User: How can a small helical protein hold on to a surface that mixes greasy side chains with charged ones and exposed backbone? The target is a type I restriction enzyme R protein N-terminal domain-containing protein from the Bacteroidota/Chlorobiota group, and the binder has 71 residues.

Target: MQGLNIPQYEHQFQKVAEKLYIYDIIRKKYILLSPEEWVRQQFIRWLIEEHQYSKNLMQVERGHHYQSRQKRTDLVVYDRLGMPLMLVECKAMDITISEKTLQQAAIYNKTLQAKYVTVTNGLCYAVCLVNDGKLVFLEQIPSIEQ

Starting binder: NDDDPNAISRKSMRRIVRGFRKYIKILEAEGKDSDRAQELLQAVKDAAGDKSKAGRRMKEFFDYMMEALAQ

Folding the sequences together gives this model.
Amino acid sequence: MQGLNIPQYEHQFQKVAEKLYIYDIIRKKYILLSPEEWVRQQFIRWLIEEHQYSKNLMQVERGHHYQSRQKRTDLVVYDRLGMPLMLVECKAMDITISEKTLQQAAIYNKTLQAKYVTVTNGLCYAVCLVNDGKLVFLEQIPSIEQ
Amino acid sequence: NDDDPNAISRKSMRRIVRGFRKYIKILEAEGKDSDRAQELLQAVKDAAGDKSKAGRRMKEFFDYMMEALAQ
């Protein structure tokens, strides 16, 4: 598990009818603010600003859990051929990122088959390459040019 | 700080504080008391040396602000 400080970005937000919303630059709409959604929007900005990822290759997708526990919202980065490149699972900032956390995210990746799996809580992250069902930990976010 | 994986860097903490202060300003602009929000933000700043503690303090700040702004 790699710890890295993720820079914190300012986001557009709006209060409507006693609820606070944060603007999602991928889905291009205001989403109800939650700790997890705040983390997701921070990580999206970090990928774009610090690692030169293209927002046009990112999707925020709803999926059904393999174990049918509850629906998830995932950030997925695609390569230029339309294949899943990275699955990003965002957790609230009080959730510890560990090897177990990454292993659980890799389970969710069995259907999507992204090349990389990343988990983050907005304060640190862990990333792995998925190779034949085995996880190979990486020291940092892979370059977009690969 | 950038070399300590268990700490939040000074740069990151300044950015977190700046962002969280904007939520407090919304509360104040609505004429609501901000003393508790300021205390919770100070607790985040005080936790810079321990990411796990800082994450818990940030969540407490967030939960309070979402409830307070929803009133």
């Amino acid at each position: 598990m790699q710890g890295l400080n993720i820079p914190q970005y300012e986001h557009q937000f709006q209060k409507v009818a006693e609820k606070l919303y944060i603007y999602d630059i991928i889905r291009k709409k205001y989403i109800l603010l939650s700790p997890e959604e705040w983390v997701r929007q921070q990580f999206i900005r970090w990928l774009i600003e610090e690692h030169q990822y293209s927002k046009n290759l990112m999707q925020v997708e709803r999926g059904h859990h393999y174990q049918s526990r509850q629906k998830r919202t995932d950030l997925v980065v695609y390569d230029r051929l339309g294949m899943p490149l990275m699955l990003v699972e965002c957790k609230a900032m009080d959730i510890t990122i560990s090897e177990k956390t990454l292993q659980q995210a890799a389970i969710y990746n069995k259907t999507l088959q992204a090349k990389y799996v990343t988990v983050t809580n907005g304060l640190c992250y862990a990333v792995c390459l998925v190779n034949d069902g085995k996880l190979v930990f990486l020291e940092q976010i892979p370059s977009i040019e690969q | 700080n950038d070399d300590d994986p268990n700490a939040i860097s000074r740069k990151s903490m300044r950015r977190i504080v700046r962002g969280f202060r904007k939520y407090i300003k919304i509360l104040e602009a609505e004429g609501k008391d901000s003393d508790r929000a300021q205390e919770l933000l100070q607790a985040v700043k005080d936790a810079a040396g321990d990411k796990s503690k800082a994450g818990r303090r940030m969540k407490e700040f967030f939960d309070y602000m979402m409830e307070a702004l929803a009133q």

Reply: It has to cover nonpolar surface while giving a partner to any polar group it shields from water. Here, binder helix 1 lies along the target stretch from P7 to K15, and helix 3 meets the target's L33, P35, W38, M93 and L123. All structures and effects are computed rather than measured, with each effect found by comparing predicted interfaces. Each mutant is made from, and judged against, the best binder so far, called the template.

User: What does F62→L do in binder helix 3?

Reply: Predicted affinity decreases sharply. The phenylalanine spans target L33, W38 and M93, whereas leucine reaches only W38, and binder M58 loses W38 too. Leucine is probably too small to fill this hydrophobic patch.

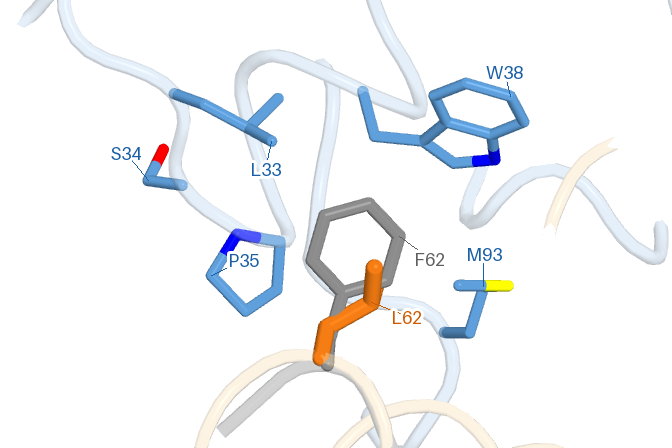
F62→L near target L33, W38 and M93, with the old side chain gray, the new one orange and target residues blue. Only one of the repeated predictions is pictured each time, with dashes for its possible hydrogen bonds; only those that persist from model to model count as bonds in the text.

User: And I26→S, in helix 1?

Reply: This is a poorer predicted binder. Isoleucine rests against target F13, while the small, polar serine finds no lasting partner. Binder Y23 also loses F13, F20 loses W38, and the salt bridge from E30 to target K15 breaks. Isoleucine's nonpolar bulk seems to help seat the helix.

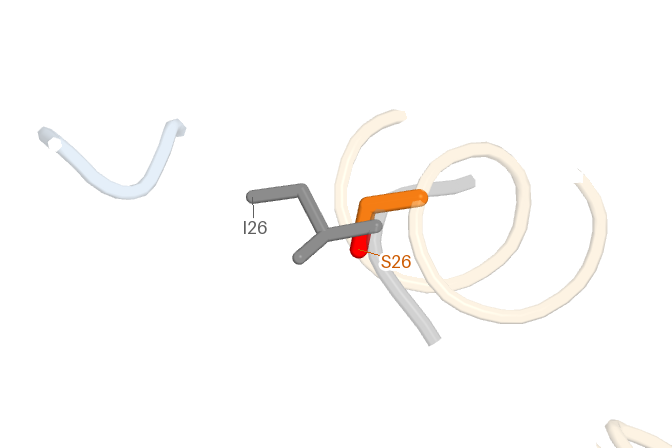
I26→S, with the old binder laid onto the new pose.

User: What about D2→T, in the N-terminal loop?

Reply: Predicted affinity decreases. Aspartate only grazes target N5, and threonine has no consistent contact. New interactions even appear elsewhere, including a salt bridge from binder R18 to target E10, so the contacts don't explain the loss.

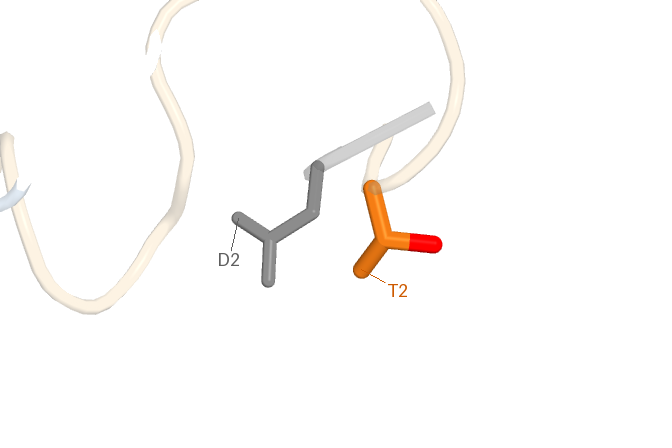
D2→T, with the old binder laid onto the new pose.

User: How does K59→Q fare in helix 3?

Reply: It is a much poorer predicted binder, with no reliable placement on the target. Lysine lies along target P35, A92, M93 and D94. Glutamine may lack the long nonpolar stem that suits these residues, and it also gives up a positive charge near D94.

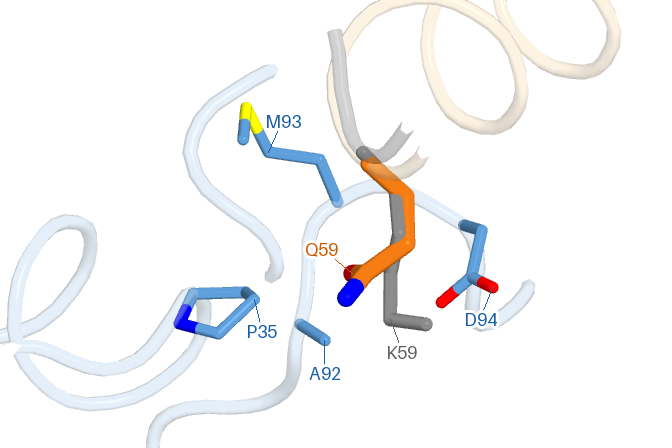
K59→Q beside target P35, A92, M93 and D94.

User: What happens with F62→Y?

Reply: Predicted affinity falls steeply. Tyrosine keeps target L33, adds S34 and P35, and hydrogen-bonds to the S34 backbone, but it leaves W38 and M93. The hydroxyl apparently draws the ring out of its hydrophobic seat, and the new bond does not compensate.

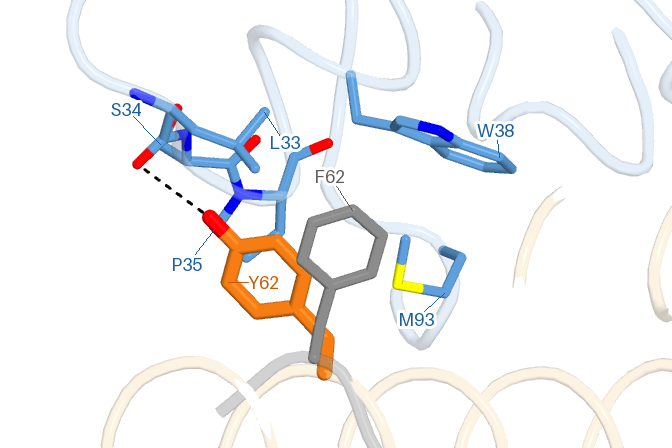
F62→Y among target L33, S34, P35, W38 and M93.

User: And R15→Y/G55→I/M66→I, across helices 1 and 3?

Reply: The mutant is a far poorer predicted binder and has no trustworthy bound arrangement. In the template, R15 lies against target P7 and Q8, G55 skims M93, D94 and L123, and M66 touches L33. A branched side chain replacing glycine could crowd the interface, but no mutation is isolated.

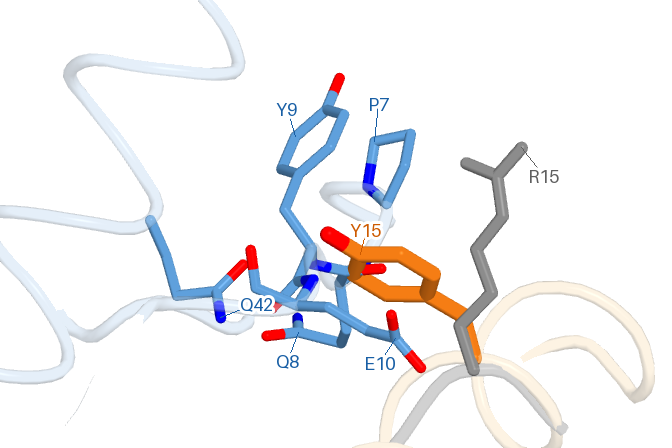
R15→Y near target P7, Q8, Y9 and E10, with the mutant laid onto the template's pose.

User: What comes of Y23→L/K45→R/F62→I?

Reply: Predicted affinity decreases greatly, and the binder's position becomes uncertain. Two aromatic rings go at once: Y23 from target F13 and L20, and F62 from its patch. K45, in helix 2, has no regular target contact. Position 62 is a plausible culprit given the leucine result, though the causes can't be separated.

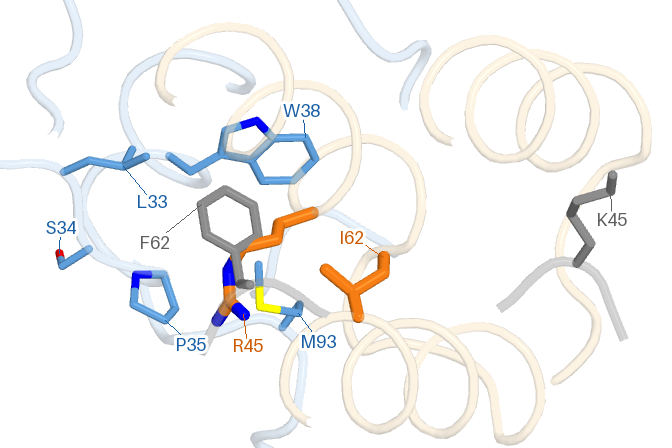
F62→I and K45→R, with target L33, W38 and M93, and the mutant laid onto the template's pose.

User: What does Y23→F do alone in helix 1?

Reply: It gives a much poorer predicted binder. The pose changes, and phenylalanine keeps neither of tyrosine's contacts with target F13 and L20. Only a hydroxyl is removed, and the contacts don't show why that matters so much.

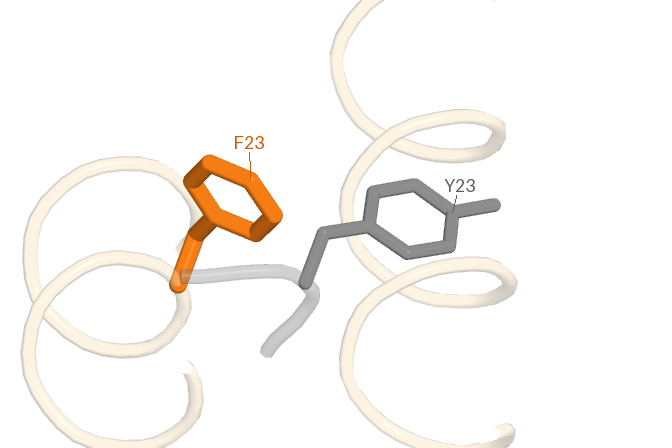
Y23→F, with the old binder laid onto the new pose.

User: How about D2→G/I8→P/G55→D?

Reply: There is a large decrease in predicted affinity, with no dependable pose. All three original residues touch the target lightly: D2 at N5, I8 at N5 and L123, and G55 around M93 and D94. Aspartate could be repelled by target D94, or proline could reshape the binder's loop.

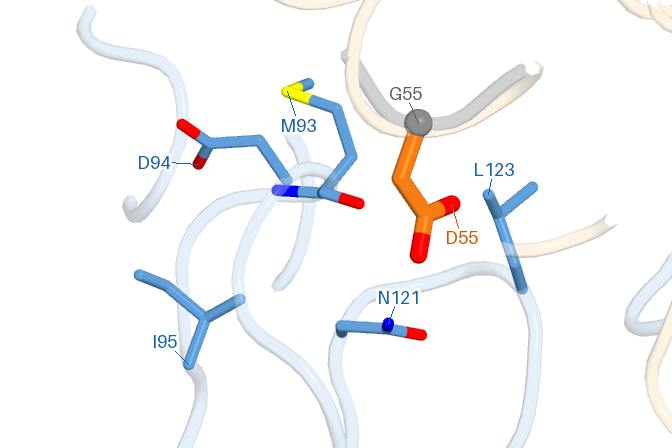
G55→D near target M93, D94 and L123, with the mutant laid onto the template's pose.

User: And Y23→G/K59→M/Q71→M?

Reply: This one is a poorer predicted binder. Glycine gives up tyrosine's contacts, and position 71 still just brushes target E18 while losing K15. Methionine at 59 keeps all of lysine's partners, suggesting that a long stem can hold them without a charge. Its own effect on predicted affinity remains unknown.

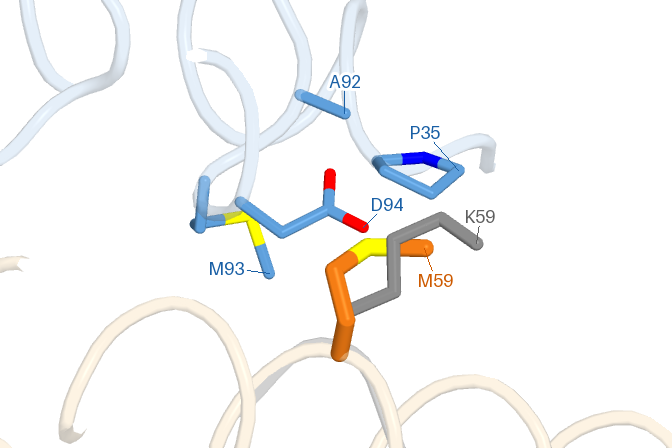
K59→M beside target P35, A92, M93 and D94.

User: What does S12→I do in helix 1?

Reply: Predicted affinity drops sharply. Serine sits lightly by target N5 and I6. Isoleucine presses against N5, while distant binder L69 loses target L20. The extra bulk may nudge the whole binder out of position.

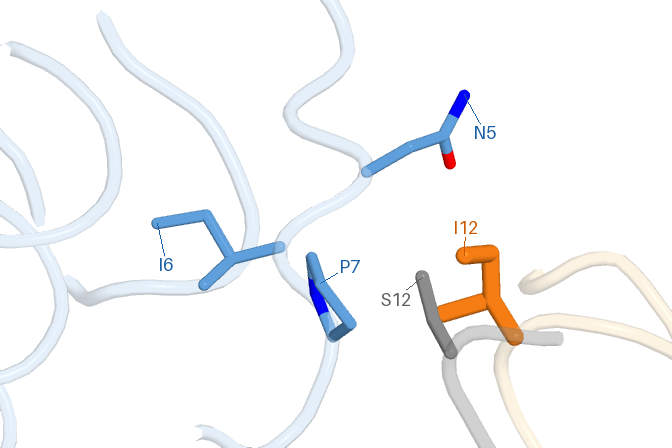
S12→I near target N5, I6 and P7.

User: What about G19→N/E30→D/M66→R?

Reply: Predicted affinity increases, and this mutant becomes the template. Glycine 19 has no steady partner, but asparagine hydrogen-bonds to the backbone of target Y9 and H11 and lies against E10 and F13. Its amide can both donate and accept hydrogen bonds, which suits exposed backbone. Binder R15 also gains a bond to the target Q8 backbone, while L69 loses its bond to K15. D30 keeps the salt bridge to target K15, and R66 gives up methionine's contact with L33. N19 is the likeliest contributor, but it is not tested alone.

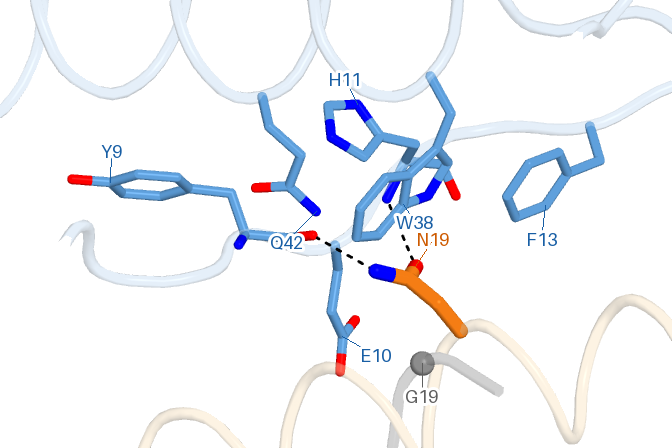
G19→N among target Y9, E10, H11, F13 and W38.

User: On that template, what does I16→L/D30→Q/G55→K do?

Reply: It makes a far poorer predicted binder that cannot be placed with confidence. I16 normally touches target Q8, glutamine cannot keep D30's salt bridge to target K15, and lysine adds bulk beside target M93 and L123. Any of these could contribute.

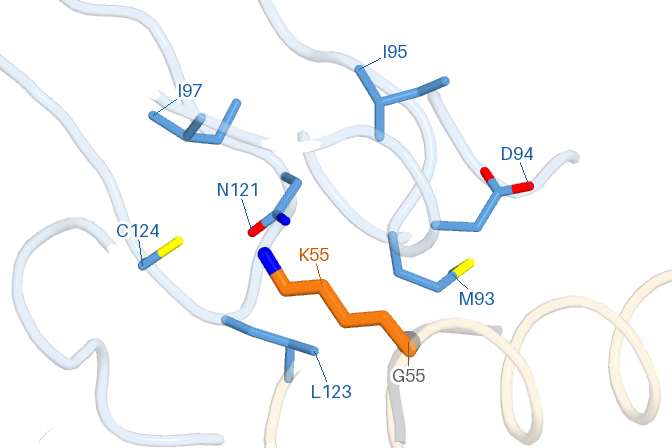
G55→K near target M93, D94 and L123, with the mutant laid onto the template's pose.

User: And Y23→R/R56→L/F62→L?

Reply: Predicted affinity decreases greatly, leaving no credible pose. Arginine puts a charge where Y23 now meets the target's nonpolar L20 and L33, and leucine replaces an R56 that only grazes D94. F62→L is already costly alone in the starting binder and may account for much of this.

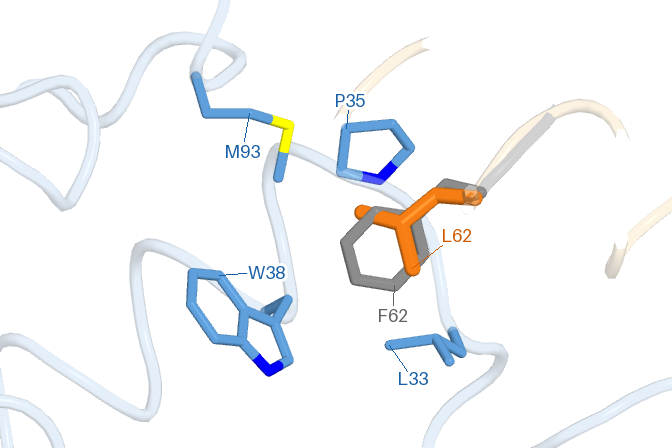
F62→L near target L33, P35, W38 and M93, with the mutant laid onto the template's pose.

User: How does Y23→I fare?

Reply: It is a better predicted binder and is carried forward as the template. Isoleucine keeps target L20 and trades L33 for F13. Binder I8 gains target L123, I26 gains Q14, and L69 gains L20. The compact, branched shape may let the helices settle more closely. Hydrophobicity alone is an unlikely explanation, since phenylalanine fares badly here, albeit in the earlier template.

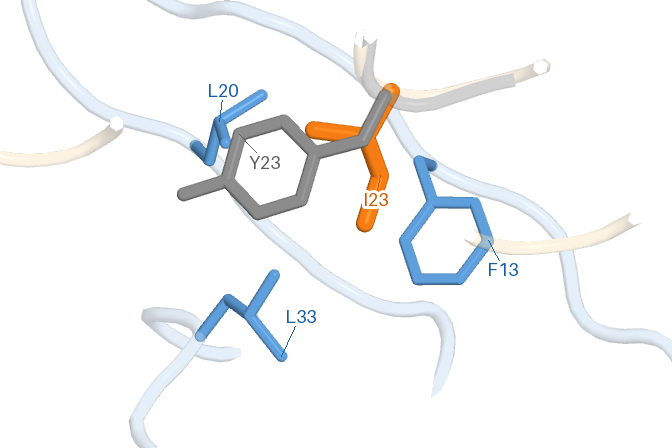
Y23→I among target F13, L20 and L33.

User: What happens with A7→V/R56→P/F62→D?

Reply: The decrease in predicted affinity is large. Aspartate abandons target W38 and M93 and merely skims L33, S34 and P35, while binder M58 also loses W38. Valine, like alanine, hardly touches target N5. Proline contacts target D94 but may distort helix 3. A charge at the hydrophobic patch is a likely cause, though not an isolated one.

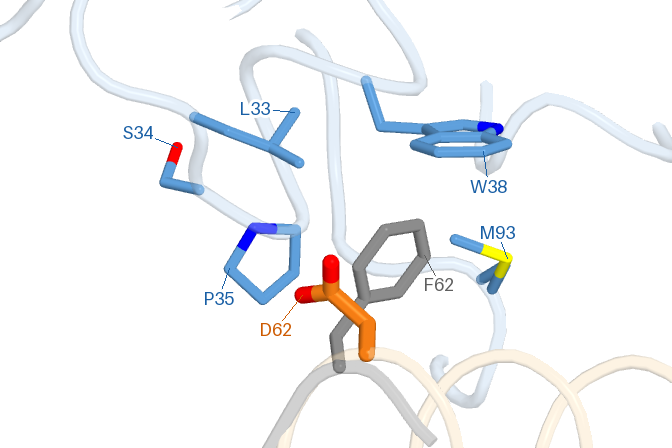
F62→D near target L33, S34, P35, W38 and M93.

User: And S12→T?

Reply: Predicted affinity is essentially unchanged, so the template keeps serine. Both residues contact target Q8, although binder I8 loses L123 in the mutant. A small polar side chain seems to fit where the bulkier isoleucine, in the starting binder, does not.

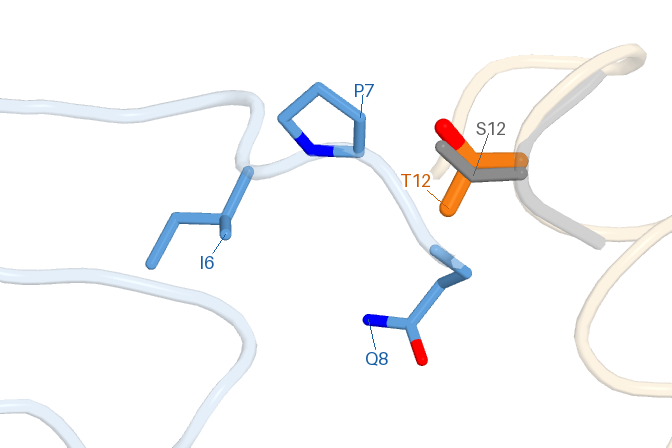
S12→T near target I6, P7 and Q8.

User: What does R18→E do in helix 1?

Reply: The mutant is about as good a predicted binder, and the template stays. Arginine forms a salt bridge with target E10, whereas glutamate has no stable contact. That bridge appears dispensable, perhaps because binder K22 also pairs with E10 in the template.

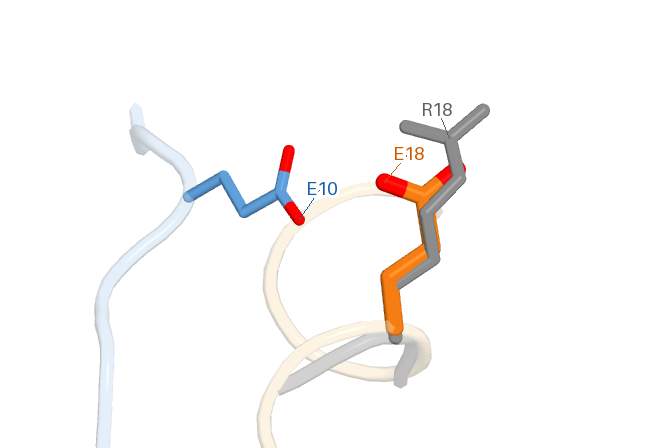
R18→E beside target E10.

User: Which design comes out best overall?

Reply: The one carrying G19→N/Y23→I/E30→D/M66→R. It is a far better predicted binder than the start, and its modelled interface is confident.

Final binder: NDDDPNAISRKSMRRIVRNFRKIIKILEADGKDSDRAQELLQAVKDAAGDKSKAGRRMKEFFDYMREALAQ

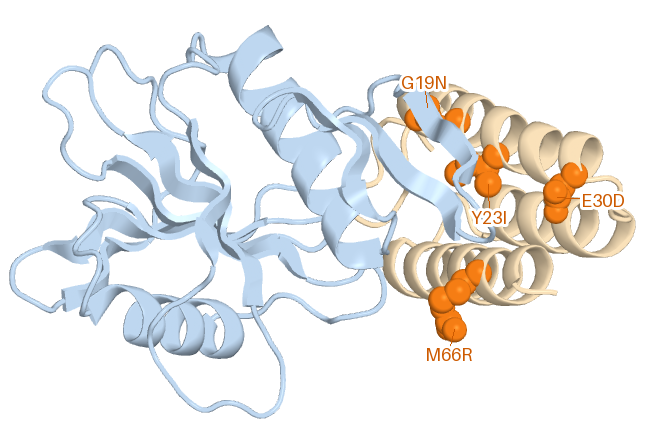
The final complex, with the target pale blue, the binder pale orange and side chains that differ from the start as orange spheres.

User: So what does this target want from a binder?

Reply: The predictions favor two nonpolar regions supported by polar contacts. In helix 3, phenylalanine at 62 covers target L33, W38 and M93, alongside binder M58 and a long side chain at 59, with lysine the best supported. In helix 1, isoleucines at 23 and 26 cover target F13 and L20. Asparagine at 19 pairs with the target backbone and an acidic residue at 30 meets target K15, though neither is tested alone. The charge at 18 matters little.

The predictions disfavor smaller, polar or charged replacements for F62, glutamine at 59, serine at 26, bulk at 12 and, at least in the starting binder, phenylalanine at 23. Glycine is the cautious choice at 55, since every replacement there comes in a much poorer predicted binder, although always alongside other mutations.